# Shaping a nanobody against a ubiquitin-like domain protein

The target is a ubiquitin-like domain-containing protein from Solanaceae.

Target sequence: MAGGPRIRIKVESPTSKFYTEVRGNSTVKELMKIIIKVWGDEYMSVYHKSTKMKSDQPLSAYHIKDGSIVKIKIFAEPPDEPPQRPTWTRQPLASGHST

Starting nanobody, numbered sequentially along the chain: EVQLVESGGGLVQPGGSLRLSCAASGRTSSINDMAWFRQAPGQEREFVAGIDVREGIFLYADSVRGRFTNSRDNSKNTLYLQMNSLRAEDTAVYYCAATTDPDNIRFMEPPSFDYWGQGTLVTVSS

In silico complex, binder last:
């Protein structure tokens, strides 16, 4: 049995929005799965007001109630060191390196 | 091998109501997601409302917030869309869509759905 009464929240990205129902005792991770289903499998951070929410915490820890707005930032991939510039060198010959 | 048949479209005055039905048949136990899309003349299909059947998650486009309600009768494999407070901009052909893909994502986008009905016309007179 899923726990807690359902609440209706608005989810906003910079360019789009939708409404969904969640349980008040749902985790942030469970909400993120819904968001991935709607917008795709992407790296994201989720916020209530200005507070970044941790995925392992319940929504109630951030005072999410019926009518609350959760905002997200979506990243194409996690920030990392810049990739090395590709170097175009001679294409090695397949199995011809014996010469 | 999922067939979808929409019904309930018609002519209605602004502020009126309609209830659309989408009856699913065939391999209905394999359906993972169902949704309503609409298409006005010269426009692309746009998401209206949908359901993840397995998780019981309901989703709505912002444009229909508070005016439209999805419901489902599991015993009849029928998805309903109750449309209230209709406006001229709601005039469109409404399509029911479904997919059997348990890993479906980008739920609000038409390519995420494999099965489509032929549509039912809703006209909000002006």
């Amino acid at each position: 049995m899923a726990g807690g009464p359902r609440i209706r929240i608005k989810v906003e990205s910079p360019t789009s929005k939708f409404y969904t129902e969640v349980r008040g005792n749902s985790t942030v991770k469970e909400l993120m799965k819904i968001i991935i289903k709607v917008w795709g499998d992407e790296y994201m951070s989720v916020y209530h007001k200005s507070t970044k929410m941790k995925s392992d915490q319940p929504l109630s820890a951030y005072h999410i109630k019926d009518g609350s707005i959760v905002k997200i930032k979506i990243f194409a991939e996690p920030p990392d060191e810049p990739p090395q510039r590709p170097t175009w060198t001679r294409q090695p010959l397949a199995s011809g390196h014996s010469t | 091998e999922v067939q979808l048949v929409e019904s309930g479209g018609g002519l209605v005055q602004p502020g009126g109501s309609l209830r659309l039905s989408c009856a699913a048949s065939g391999r209905t136990s394999s359906i993972n997601d169902m949704a309503w899309f609409r298409q006005a003349p010269g426009q692309e299909r746009e998401f209206v409302a949908g359901i993840d059947v397995r998780e019981g998650i309901f989703l709505y486009a912002d444009s229909v917030r508070g005016r439209f309600t999805n419901s489902r009768d599991n015993s009849k494999n029928t998805l309903y869309l109750q449309m209230n407070s209709l406006r001229a901009e709601d005039t469109a052909v409404y399509y029911c869509a479904a997919t059997t893909d348990p890993d479906n994502i980008r739920f609000m986008e038409p390519p995420s759905f494999d099965y489509w009905g032929q549509g039912t016309l809703v006209t909000v007179s002006s």

All structures and binding effects here come from calculation rather than experiment.

## 1. F58I + I105F

What happens when the binder's CDR2 and CDR3 loops trade a phenylalanine and an isoleucine?

F58I + I105F leaves predicted binding about the same, so the starting design remains the parent. Phe58 only grazes target Tyr19, Thr20 and Glu21, whereas Ile58 rests against Glu21 and hydrogen-bonds to Thr20 through its backbone. Position 105 exchanges contact with target Lys37 and Gly40 for contact with Ile36.

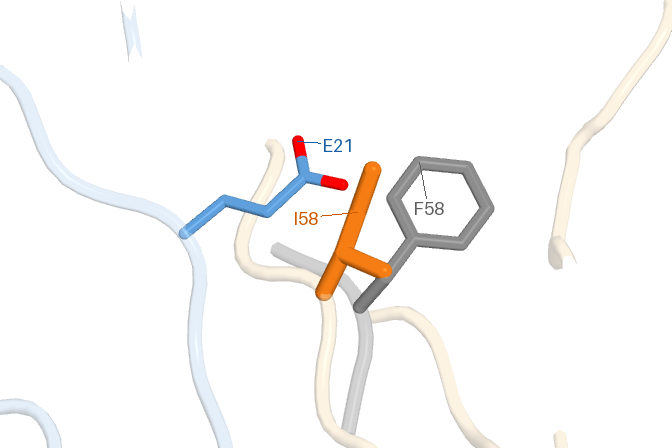
F58I beside target Glu21, with the old side chain gray, the new one orange and the target blue. Each close-up shows one of several predicted models, with close polar atoms joined by dashes; the text follows the consensus of the predictions, so the two can differ.

## 2. N104T + F107Y

How do two hydroxyl-bearing replacements in CDR3 fare?

The calculation disfavors N104T + F107Y, and the parent stays. Asn104 and Phe107 both use their backbones to hydrogen-bond to target Lys37, and Phe107 also lies against it. The variant cannot be placed reliably on the target, so its new contacts are unknown.

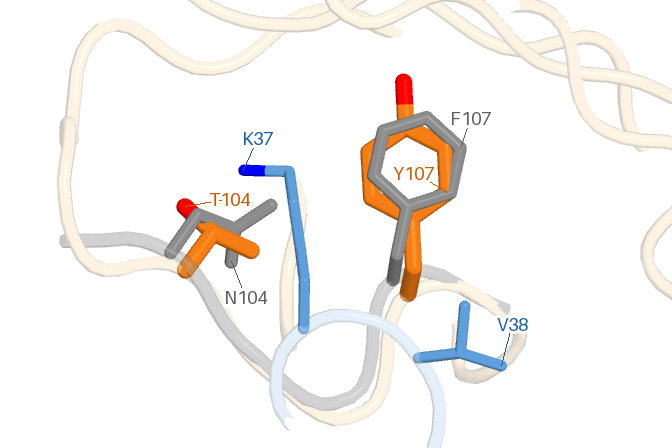
N104T + F107Y overlaid on the parent's pose, near target Lys37 and Val38.

## 3. G56P + L59Y

What do a proline and a tyrosine do in CDR2?

G56P + L59Y is a far better predicted binder and becomes the parent. Leu59 touches target Phe18 and Val38, and Tyr59 reaches Ile34 as well, plausibly covering more of the hydrophobic patch between strand and helix. Gly56 has no lasting partner, while the Pro56 backbone hydrogen-bonds to target Arg6.

The pose also shifts, bringing binder Arg54 near the similarly charged target Lys37. Either replacement could account for the gain.

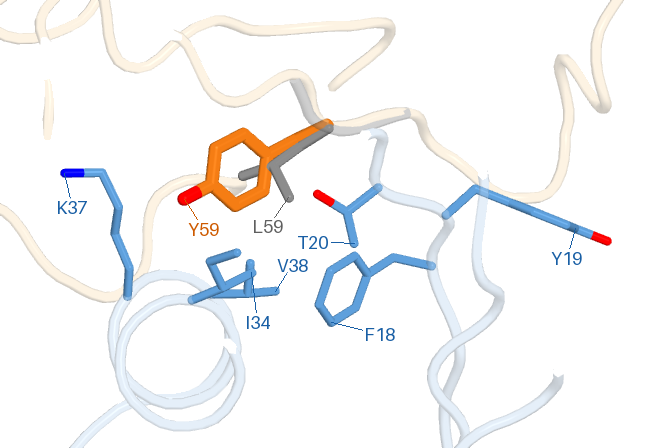
L59Y among target Phe18, Tyr19, Thr20, Ile34, Lys37 and Val38, with the old binder overlaid on the new pose.

## 4. D101I + P111Y + D114L

What follows from making CDR3 less acidic and more hydrophobic?

D101I + P111Y + D114L is expected to reduce affinity sharply and is dropped. Asp101 forms a salt bridge with target Arg90, and Ile101 offers no stable contact in return. Positions 111 and 114 do not engage the target steadily before or after. The lost charge pair may matter, as may a change in loop shape.

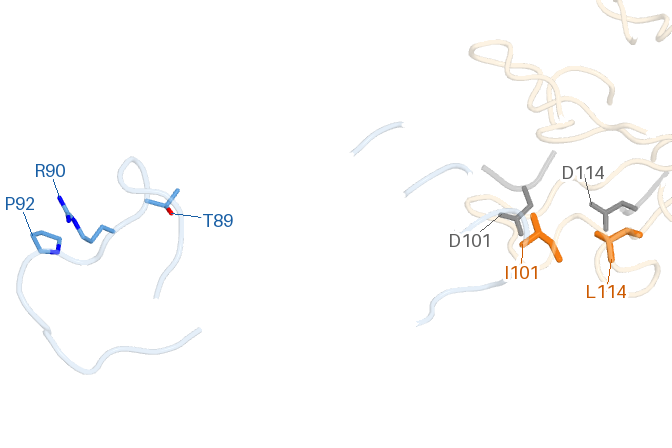
D101I + D114L with target Thr89, Arg90 and Pro92.

## 5. I105Q + E109R

How does a polar residue at binder position 105 combine with a charge reversal at 109?

By the model, I105Q + E109R is less likely to bind, so the parent is kept. Ile105 leans on target Lys37, whereas Gln105 meets Gly40 and hydrogen-bonds to the Asp41 backbone. Neither Glu109 nor Arg109 has a consistent target partner. The binder moves, and its Arg106 gains a salt bridge with target Glu42. These contacts do not explain the decline.

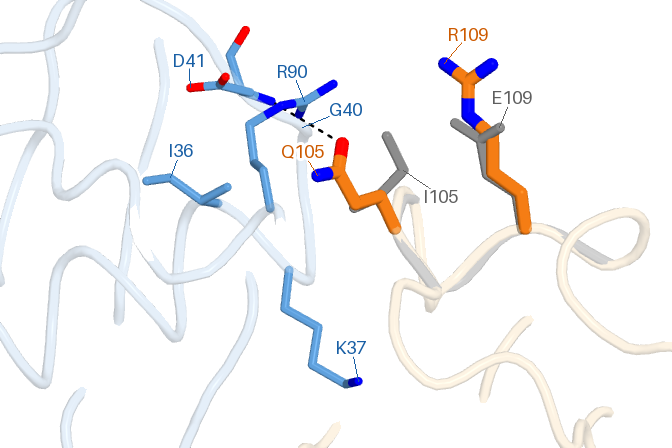
I105Q + E109R near target Ile36, Lys37, Gly40, Asp41 and Arg90, with the old binder overlaid on the new pose.

## 6. P56D + E109R + F113W

What if that charge reversal comes with an aspartate in CDR2 and a tryptophan in CDR3?

P56D + E109R + F113W is favored by the calculation and is the new parent. Asp56 keeps proline's backbone hydrogen bond to target Arg6 and adds a salt bridge to it. Positions 109 and 113 lack stable target contacts in both designs. The charge pair is the most visible explanation, though its effect is not isolated.

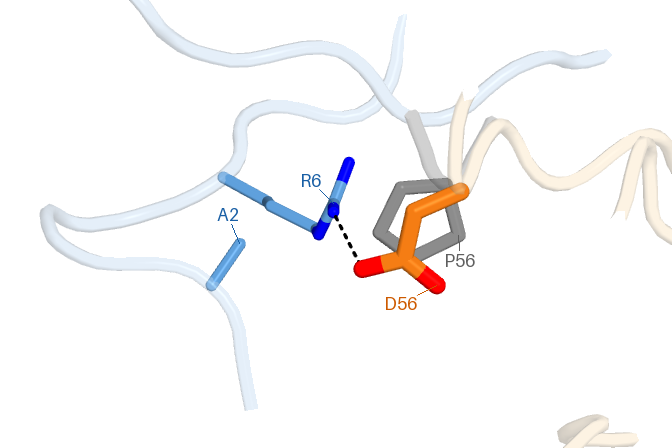
P56D with target Ala2 and Arg6.

## 7. N104V + F107W

How does CDR3 respond to a valine and a larger aromatic ring?

N104V + F107W is a much poorer predicted binder and is set aside. Val104, like Asn104, only brushes target Lys37. Trp107 retains phenylalanine's packing and backbone hydrogen bond with Lys37 and adds a backbone bond to target Val38. However, binder Asp52 no longer nestles against Lys37, suggesting that the bigger ring may disturb the lysine's surroundings.

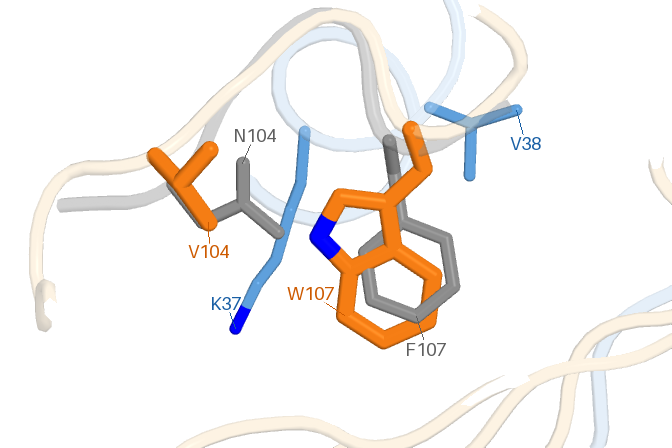
N104V + F107W near target Lys37 and Val38, with the old binder overlaid on the new pose.

## 8. D56E + Y59F

What comes of lengthening the CDR2 acid at 56 and removing the hydroxyl at 59?

D56E + Y59F is expected to reduce affinity, and the parent stands. Glu56 preserves aspartate's bonds to target Arg6 and adds a salt bridge with Arg23. Phe59 touches target Phe18, Ile34 and Val38, just as Tyr59 does. The contacts give no clear reason for the loss.

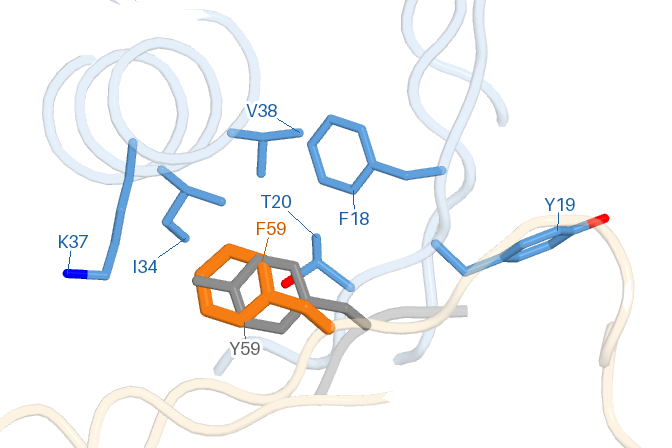
Y59F among target Phe18, Tyr19, Thr20, Ile34, Lys37 and Val38.

## 9. I57L + F58P

How do leucine and proline fare side by side in CDR2?

The calculation strongly disfavors I57L + F58P, which yields no dependable pose and is discarded. In the parent, Ile57 sits against target Ile34. Phe58 lies along target Arg6 and Glu21, and its backbone hydrogen-bonds to Thr20 and the Glu21 backbone. Proline lacks an amide hydrogen and could disrupt this pairing, though Leu57 may also contribute.

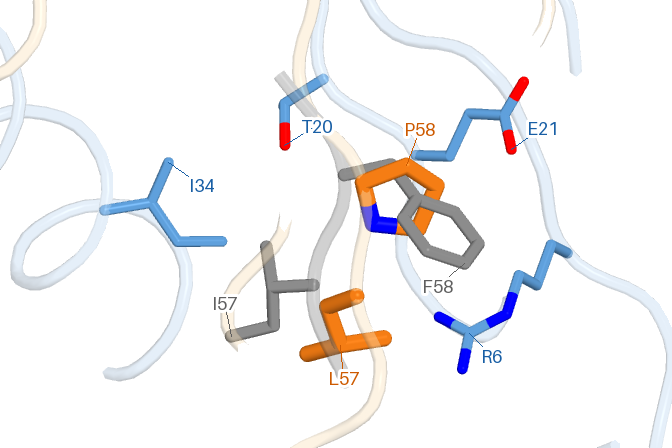
I57L + F58P overlaid on the parent's pose, near target Arg6, Thr20, Glu21 and Ile34.

## 10. D33V + D52Y + R106H

What happens when a charged residue is replaced in each CDR?

D33V + D52Y + R106H is far less likely to bind, by the model, and is not kept. Asp33 and Asp52 both form salt bridges with target Lys37. Binder Arg106 hydrogen-bonds to the backbones of target Lys37 and Trp39 and rests on Trp39. The variant's placement is uncertain, but removing both acidic partners of the lysine is a plausible cause.

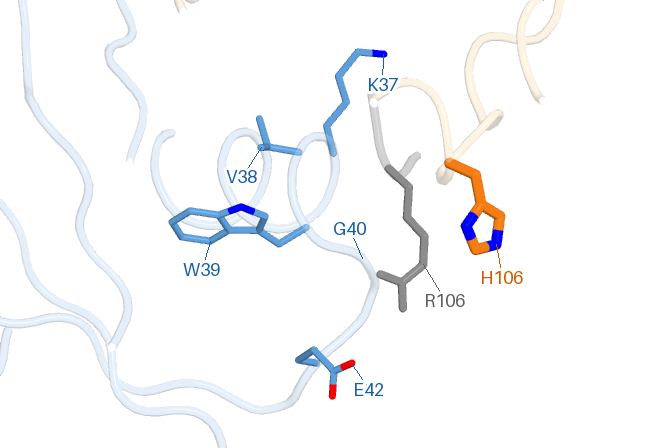
R106H overlaid on the parent's pose, near target Lys37, Val38, Trp39, Gly40 and Glu42.

## 11. I57L + I105L

What is the effect of turning two binder isoleucines into leucines?

A large drop in affinity is expected for I57L + I105L, so the parent remains. Ile57 contacts target Ile34 and Ile105 contacts target Lys37, while the variant has no trustworthy pose. Leucine has the same size but branches differently, which suggests that shape matters at one or both positions.

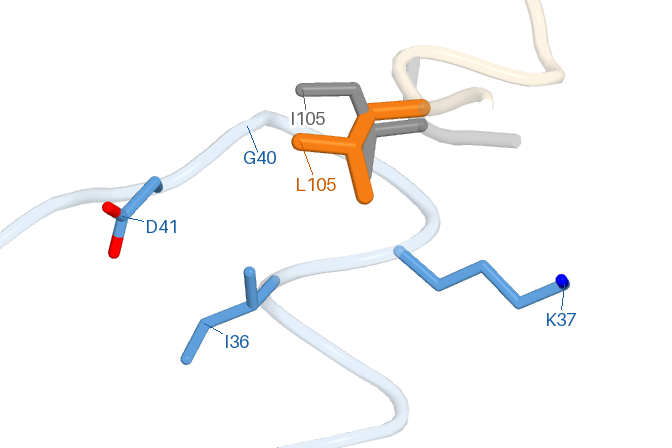
I105L overlaid on the parent's pose, near target Ile36, Lys37, Gly40 and Asp41.

## 12. I57Y + Y59W

How does added aromatic bulk in CDR2 play out?

I57Y + Y59W is strongly disfavored by the calculation and is dropped. Tyr57 keeps isoleucine's contact with target Ile34, reaches Val22 and Glu30, and hydrogen-bonds to Glu30. Trp59 retains target Phe18 and Val38 but trades Ile34 for Thr20.

Elsewhere, binder Asp52 and Asp62 lose their packing against target Lys37 and Tyr19, respectively, and binder Arg106 loses its hydrogen bond to target Trp39. The larger rings may gain local contacts at the expense of the wider fit.

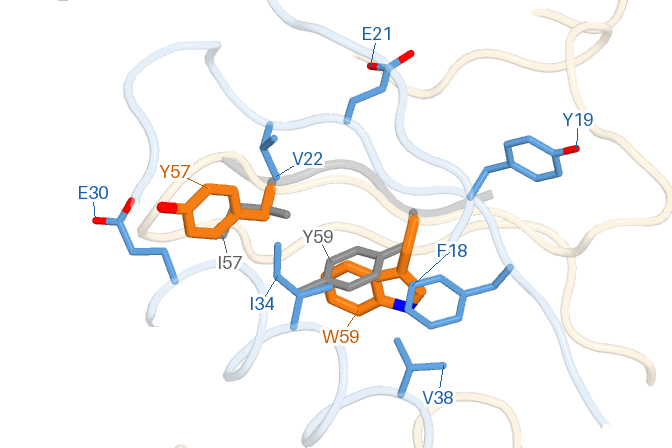
I57Y + Y59W among target Phe18, Tyr19, Glu21, Val22, Glu30, Ile34 and Val38.

## 13. D33W + D56N + F58L

What if two binder acids become neutral while position 58 takes a leucine?

D33W + D56N + F58L makes a far poorer predicted binder, leaving the parent in place. The replacements remove the charges that pair Asp33 with target Lys37 and Asp56 with target Arg6, along with the ring of Phe58, which adjoins target Arg6 and Glu21. No reliable pose emerges, and any of these losses could matter.

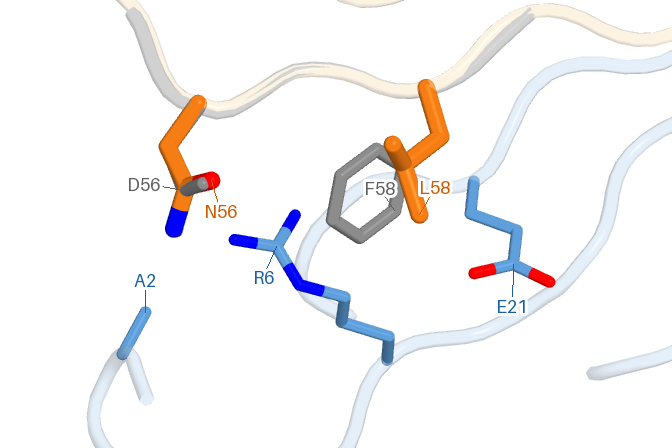
D56N + F58L overlaid on the parent's pose, near target Ala2, Arg6 and Glu21.

## 14. D56G + Y59L

What happens when CDR2 returns to its starting sequence?

By the model, D56G + Y59L is much less likely to bind, and it is set aside. Gly56 only skims target Arg6, without aspartate's salt bridge or backbone hydrogen bond. Leu59 keeps target Phe18 and Val38 but loses Ile34, and binder Met108 comes away from Phe18. This supports the value of Asp56 and Tyr59 together without separating their effects.

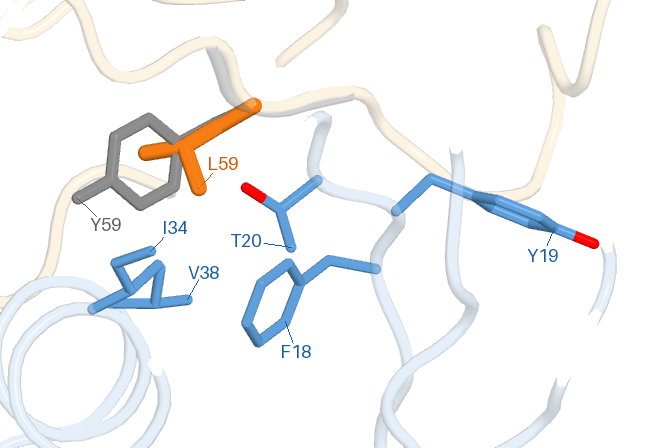
Y59L among target Phe18, Tyr19, Thr20, Ile34 and Val38, with the old binder overlaid on the new pose.

## 15. D52G + I57D

What does moving an aspartate from binder position 52 to 57 do?

D52G + I57D is expected to reduce affinity greatly and is not carried forward. Glycine removes the side chain that touches and forms a salt bridge with target Lys37, while Asp57 puts a charge where isoleucine meets target Ile34. Both seem costly, although the model cannot settle on a pose to show it.

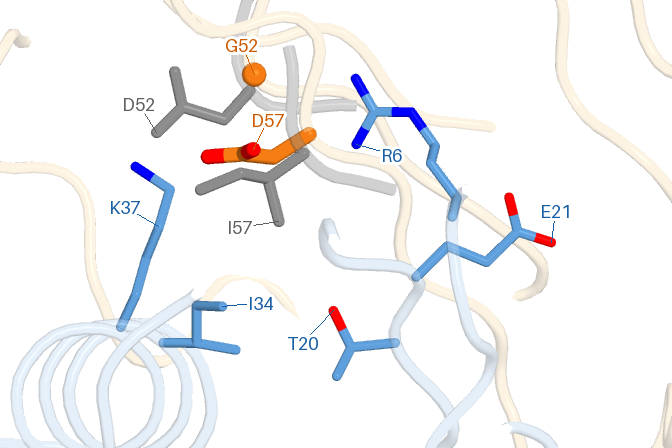
D52G + I57D overlaid on the parent's pose, near target Arg6, Thr20, Glu21, Ile34 and Lys37.

## 16. I105Q + S112G

How does glutamine at 105 fare alongside a glycine in CDR3?

I105Q + S112G is expected to enhance affinity and becomes the parent. Gln105 gives up isoleucine's contact with target Lys37, settles against Ile36 and Gly40, and hydrogen-bonds to the Asp41 backbone. Neither Ser112 nor Gly112 holds a target contact, and binder Arg106 loses its hydrogen bond to target Trp39.

Gln105 makes the same Asp41 bond in the disfavored variant 5, so that bond alone seems insufficient. Gly112 or the intervening replacements may make the difference.

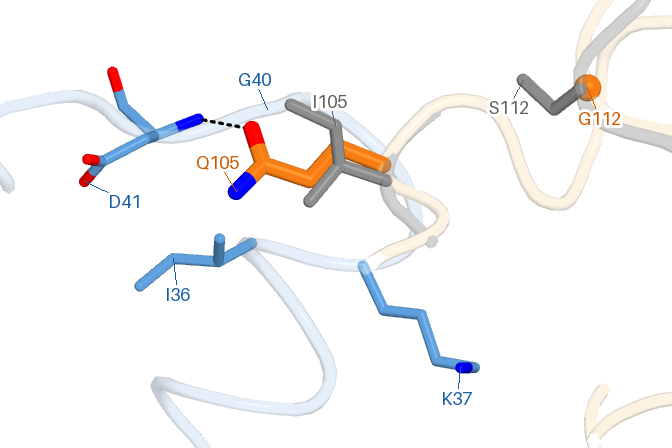
I105Q + S112G with target Ile36, Lys37, Gly40 and Asp41.

## The resulting design

Variant 16 is the best predicted binder overall, far ahead of the starting design. It carries G56D + L59Y + I105Q + E109R + S112G + F113W, and its interface is modelled with confidence.

Final sequence: EVQLVESGGGLVQPGGSLRLSCAASGRTSSINDMAWFRQAPGQEREFVAGIDVREDIFYYADSVRGRFTNSRDNSKNTLYLQMNSLRAEDTAVYYCAATTDPDNQRFMRPPGWDYWGQGTLVTVSS

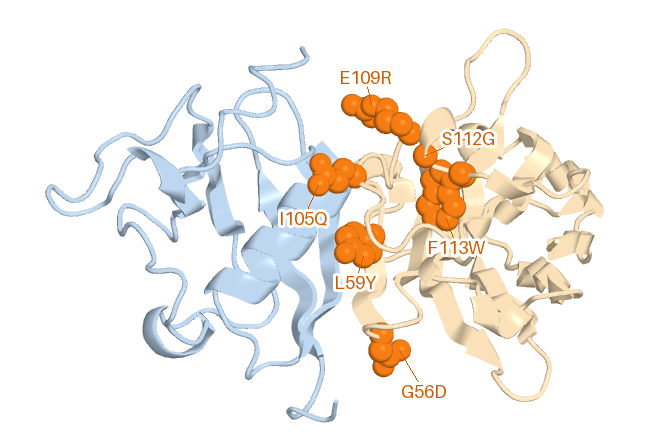
The final complex, with the target pale blue, the binder pale orange and side chains that differ from the start as orange spheres.

## What this target wants from a binder

The predictions favor surrounding target Lys37 with the acids Asp33 and Asp52, the Phe107 ring, and backbone hydrogen bonds from Arg106 and Phe107. They also favor covering target Phe18, Ile34 and Val38 with binder Ile57, Tyr59 and Met108.

Along the target's strand, binder Phe58 and Tyr60 pair backbones with Glu21 and Tyr19, respectively. Binder acids flank this pairing: Asp56 meets target Arg6 and Arg23, and Asp62 meets target Lys17. A polar Gln105 can reach the target's Gly40–Asp41 loop, though it is favored in only one of the two combinations tried.

The calculation disfavors variants that remove the binder's acids at 33, 52, 56 or 101, replace Ile57 or Tyr59, put proline at 58, or enlarge Phe107 while changing Asn104. Because every variant combines replacements, these cautions apply most firmly to the combinations tested.